The target is a bacterial rubrerythrin diiron-binding domain-containing protein.

Target sequence: MINVAKAPIDKLLGYAMRAEMDSDRIYTEMSNRVKNPLLIQKFRILAFEEQKHKTVLEHLFQSIYPGDTPEVPEKVDPKLLPAVIIRPTSDLVDILRQAMEAEKSAQTLYSGLAKRVEQGKKKILEYLSKVERSHYLMLRSEYAMAQQFEDYGEKDIDKVVT

Starting nanobody binder, numbered sequentially along its chain: QVQLVESGGGLVQAGGSLTLSCVASGRTRHVLVMGWFRQAPGKEREFVAAIRLVGGRTNYADSVKGRFTISRDDAKNTVYLQMNSLKPEETAVYYCAAGRDERAGTSPEDYDYWGQGTQVTVSS

All structures and binding outcomes here are computed predictions, and none has been measured.

## L32Y/R57K/D101K

Q: Briefly, what does L32Y/R57K/D101K do to binding?

A: It is predicted to impair it severely. In the starting binder, L32 rests against the target's I64 and Y65, while R57 and D101 form salt bridges with the target's E118 and R116, respectively. The mutant has no reliable bound structure. Putting lysine opposite an arginine could cause repulsion, but any of the three mutations may contribute.

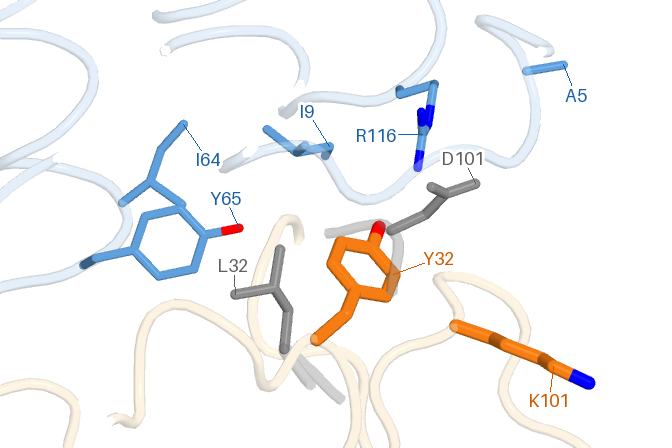
L32Y and D101K, with old side chains in gray, new ones in orange, and target residues A5, I9, I64, Y65 and R116 in blue. The close-ups each come from a single predicted structure, whose polar contacts are dashed; a bond that most other predictions lack is treated as absent in the text.

## E102D

Q: Does the E102D mutant bind more tightly or more loosely than the starting design?

A: More tightly, by prediction, and it becomes the best design so far. The shorter acid, in the binder's CDR3 loop, keeps the salt bridge to target K121. It also gains packing against target I64 and a backbone-to-backbone hydrogen bond with target E118. The loop may sit more snugly, although the binder's R29 loses its links to target T69 and E71.

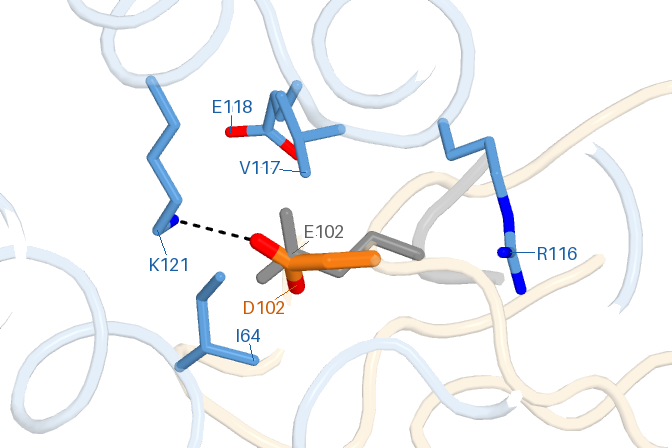
E102D among target residues I64, R116, V117, E118 and K121.

## L32V/R57P/R103S

Q: Is L32V/R57P/R103S an upgrade or a downgrade for binding?

A: A large predicted downgrade, with no dependable placement on the target. All three original side chains made contacts: L32 with target I64 and Y65, R57 with target E118, and R103 along target K115 to E118. Smaller replacements could give up any of these.

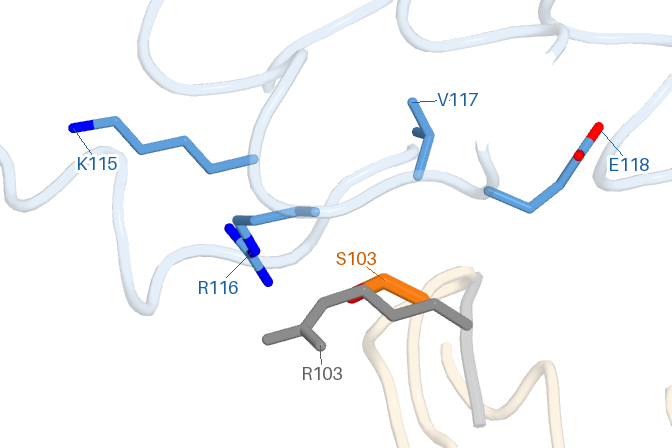
R103S beside target residues K115 to E118.

## R103G

Q: How does R103G alter the way the binder recognises the target?

A: Modelled recognition worsens sharply. This CDR3 arginine hydrogen-bonds to the backbone of target K115 and lies across target R116, V117 and E118. Glycine offers only a backbone hydrogen bond to target R116, and the binder's neighbouring D102 loses contact with target I64. The long side chain probably helps seat the loop.

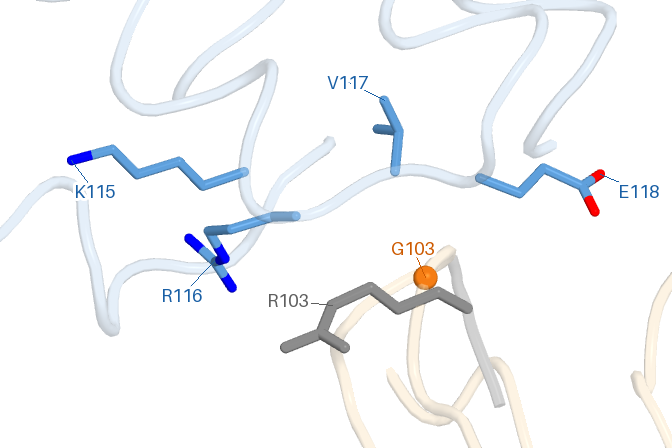
R103G with target residues K115, R116, V117 and E118.

## R103E

Q: How does R103E affect the thermodynamic favourability of binding?

A: It is computed to fall steeply, and no trustworthy complex emerges. Glutamate cannot donate arginine's hydrogen bond to the backbone of target K115, and it would bring negative charge near target E118. Together with the glycine result, this suggests that arginine's reach and chemistry matter here.

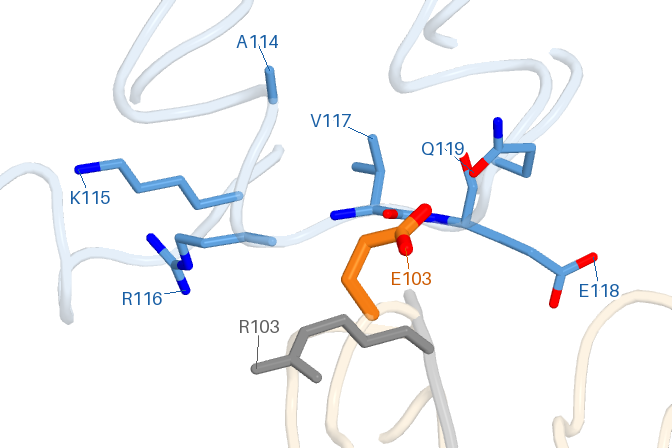
R103E laid onto the earlier design's pose, beside target residues A114 to Q119.

## R100K

Q: I only have budget for mutants that improve binding. Does R100K qualify?

A: It doesn't; predicted binding drops a long way, and the binder's placement becomes uncertain. R100 in CDR3 hydrogen-bonds to the backbone of target K6. Lysine keeps the positive charge but may lack the geometry for that bond, so charge alone seems insufficient.

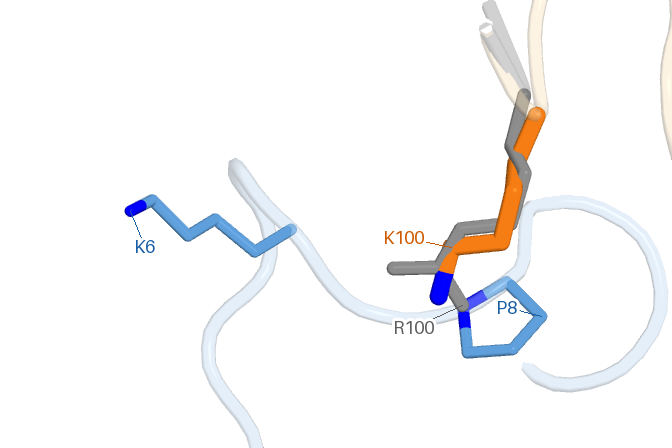
R100K overlaid on the earlier design's pose, near target K6 and P8.

## L32V

Q: In short, what does L32V mean for binding?

A: A major predicted loss, with no convincing bound arrangement. Valine is still hydrophobic, but it is shorter and branches closer to the backbone, so it may not reach from CDR1 to target I64 and Y65 as leucine does. This mutation alone could account for the result with L32V/R57P/R103S, though that does not clear the other two.

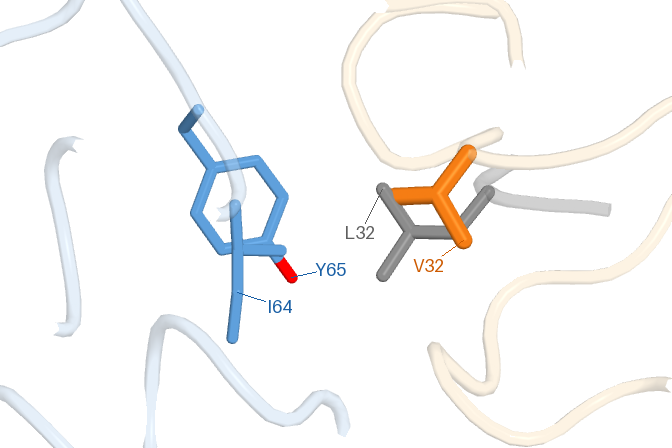
L32V next to target I64 and Y65.

## R29V

Q: Could you tell me whether R29V binds more tightly or more loosely than the best design so far?

A: Far more loosely, according to the prediction, and the complex cannot be modelled reliably. The contacts don't explain this, since R29 in CDR1 only grazes target Y65 at this stage.

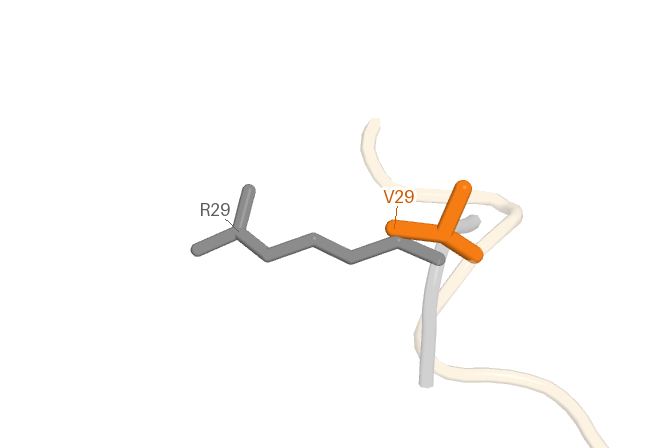
R29V laid onto the earlier design's pose, with no target residue close enough to draw.

## R52L

Q: For binding to the target, is R52L an upgrade or a downgrade?

A: A predicted upgrade, and it is carried forward with E102D. R52 in CDR2 forms a salt bridge with target E118, but also sits close to the positive charge of target K121. Leucine merely brushes E118, while the binder's A104 gains a backbone hydrogen bond to that residue. Relief from repulsion and the new bond plausibly outweigh the lost salt bridge.

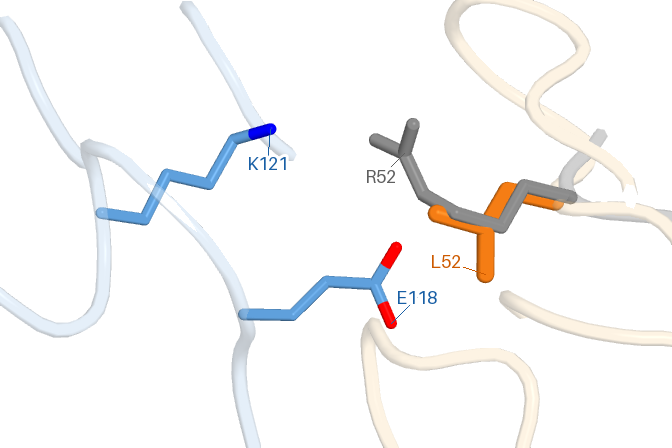
R52L near target E118 and K121.

## L32F

Q: What happens to recognition of the target with L32F?

A: It is predicted to become much worse, leaving no clear binding position. Phenylalanine's rigid ring may be too bulky where leucine meets target I64 and Y65. Since the smaller valine also fares badly, shape seems to matter beyond hydrophobicity.

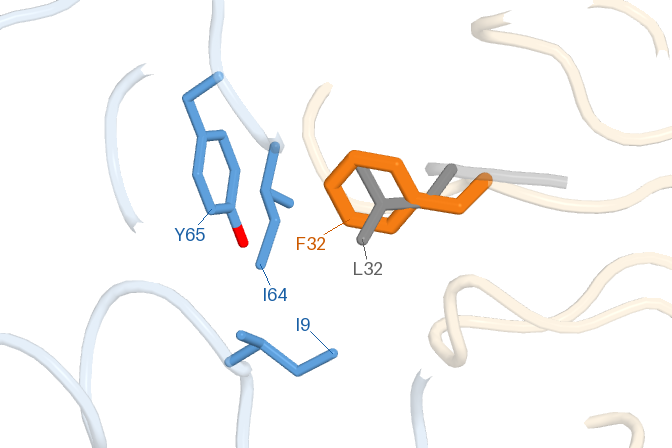
L32F with target residues I9, I64 and Y65.

## R29G/L32F/D102N

Q: Does R29G/L32F/D102N make binding more or less favourable?

A: Much less favourable, as computed, and no reliable complex results. In the best design so far, R29 pairs with target D10 and D68, and D102 pairs with target K121. Neutral replacements cannot form those salt bridges, but L32F is already damaging alone, so their cost is unclear.

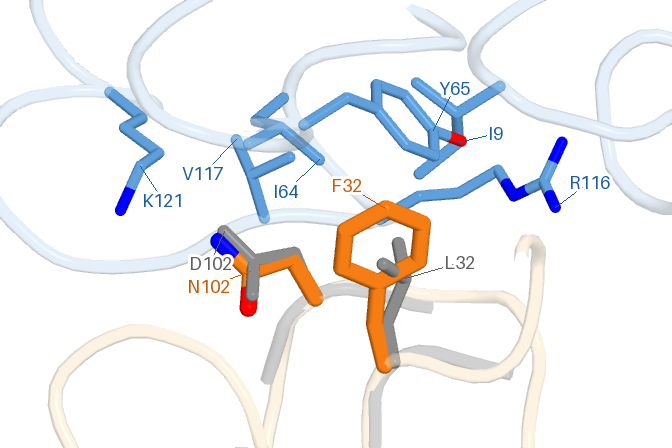
D102N and L32F overlaid on the earlier design's pose, with target residues including I64, Y65, V117 and K121.

## R100L/D102Q/D112S

Q: If I can only pay for improved binding, does R100L/D102Q/D112S qualify?

A: It qualifies; predicted binding goes up, and all three CDR3 mutations join R52L in the best design so far. L100 trades a hydrogen bond to the backbone of target K6 for packing against target P8, whose nonpolar ring suits leucine. Q102 gives up the salt bridge to target K121 but keeps its packing and backbone pairing, and adds a hydrogen bond to the backbone of target E118. Binder position 112 makes no lasting contact before or after. No single mutation can be given the credit.

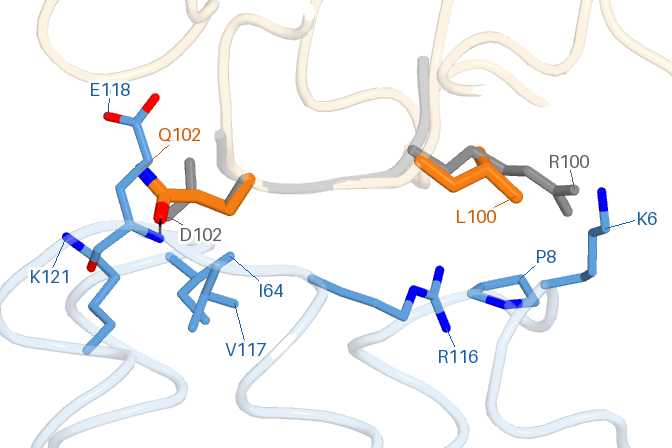
D102Q and R100L with target residues including K6, P8, I64, E118 and K121.

## R29P/L100W/R103L

Q: Briefly, how does binding fare with R29P/L100W/R103L?

A: Far worse in the prediction, with no well-defined complex. Leucine cannot supply R103's hydrogen bond to target K115, tryptophan may crowd target P8, and proline could distort CDR1, where R29 makes only glancing contacts. These possibilities cannot be separated here.

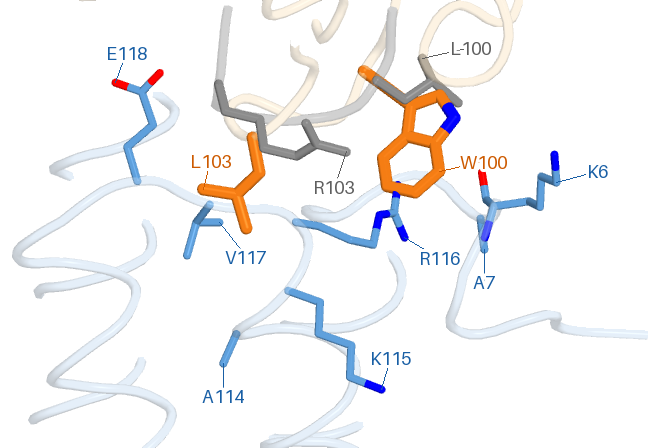
L100W and R103L laid onto the earlier design's pose, near target K6, A7 and A114 to E118.

## R29I/L32M/L100I

Q: Would R29I/L32M/L100I hold the target more tightly or more loosely than the best design so far?

A: It is expected to hold far more loosely. M32 still meets target I64 and Y65, and binder position 29 remains marginal. I100, however, only skims target P8 and its surroundings, and the binder's Q102 loses its packing against target I64 and a hydrogen bond to target E118. Isoleucine's different branching may unsettle CDR3, though the other mutations could share the blame.

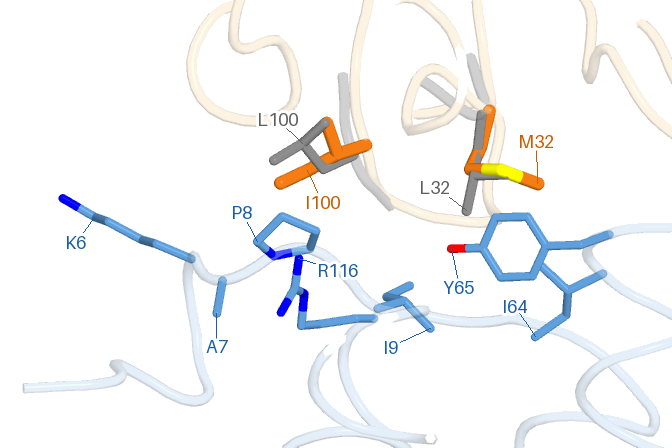
L100I and L32M with target residues including P8, I64, Y65 and R116.

## L52K

Q: Is L52K a step up or a step down for binding?

A: A predicted step down. Lysine restores a salt bridge to target E118, but the binder's Q102 loses its backbone pairing with that residue, and its R103 loses the hydrogen bond to target K115. Leucine now compares favourably with both arginine and lysine, suggesting that a positive charge here costs more than its salt bridge returns.

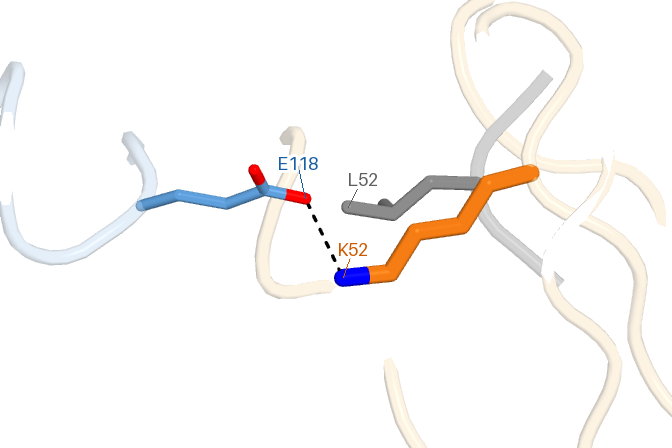
L52K beside target E118.

## V54P/R57D/D101E

Q: How does V54P/R57D/D101E change recognition of the target?

A: Predicted recognition worsens. P54 keeps contact with target P66 and adds target I64, while E101 preserves the salt bridge to target R116. D57, however, replaces an attraction to target E118 with a like charge, and the binder's A104 loses its hydrogen bond to that residue. The charge reversal is the likeliest cause, although it is not tested alone.

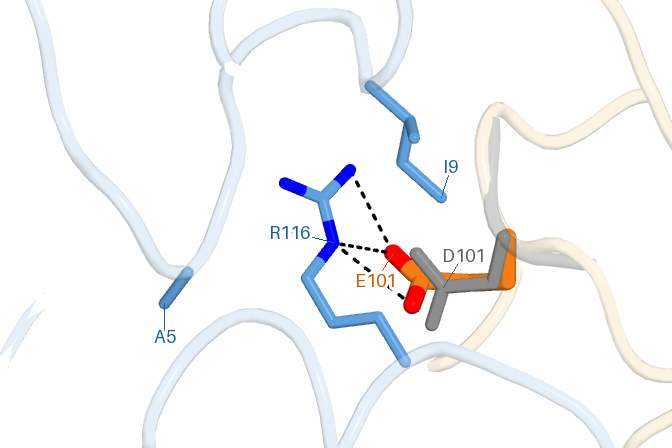
D101E with target residues A5, I9 and R116.

## A104K

Q: Which way does A104K move the favourability of binding?

A: Sharply down, as modelled. A104 in CDR3 uses its backbone to hydrogen-bond with target E118, whereas lysine makes no consistent target contact. The binder's Q102 and R103 also lose packing against target I64 and E118, respectively, so the larger side chain may displace the loop.

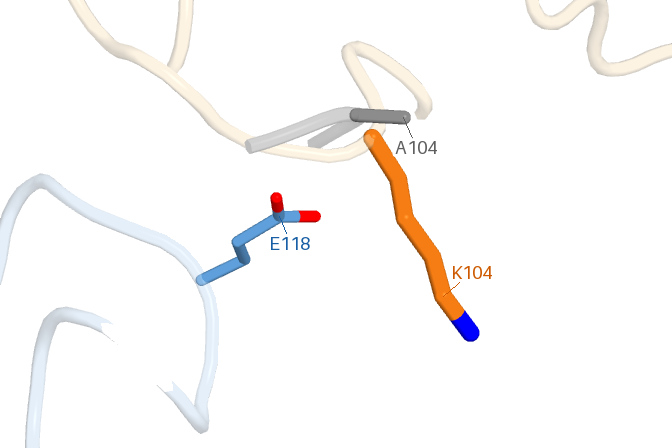
A104K near target E118.

## What this target wants

The best design overall carries R52L/R100L/E102Q/D112S relative to the start. It is predicted to bind far better than the starting nanobody, and its interface is modelled with confidence.

Final sequence: QVQLVESGGGLVQAGGSLTLSCVASGRTRHVLVMGWFRQAPGKEREFVAAILLVGGRTNYADSVKGRFTISRDDAKNTVYLQMNSLKPEETAVYYCAAGLDQRAGTSPEDYSYWGQGTQVTVSS

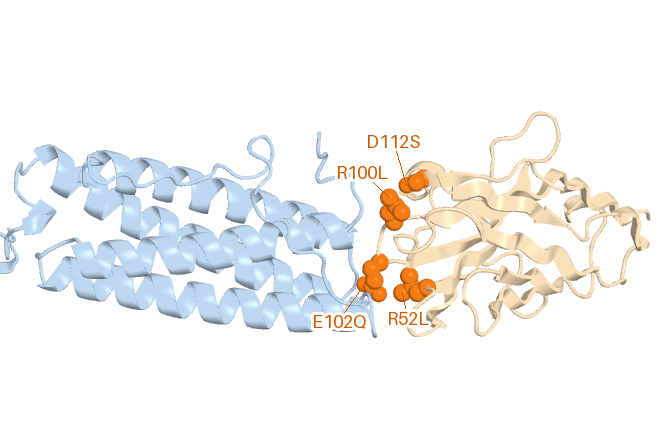
The whole final complex, with the target in pale blue, the binder in pale orange and side chains that differ from the start as orange spheres.

The predictions favor a CDR3 that lies closely along target K115 to K121. On the binder, that means an acid at 101 facing target R116, a residue such as glutamine at 102 that both packs and hydrogen-bonds, arginine at 103 and a small alanine at 104.

Around this loop, they favor well-fitted nonpolar side chains: L32 against target I64 and Y65, V54 against target P66, and L100 alongside H30 against target P8. In CDR2, the preferred pairing is a neutral leucine at 52 with a positive residue at 57 facing target E118.

They disfavor resizing the binder's L32, replacing its R103, putting positive charge at 52 or lysine at 104, and probably reversing the charge at 57 or 101. They also favor keeping the binder's R29, although its shifting contacts do not show why.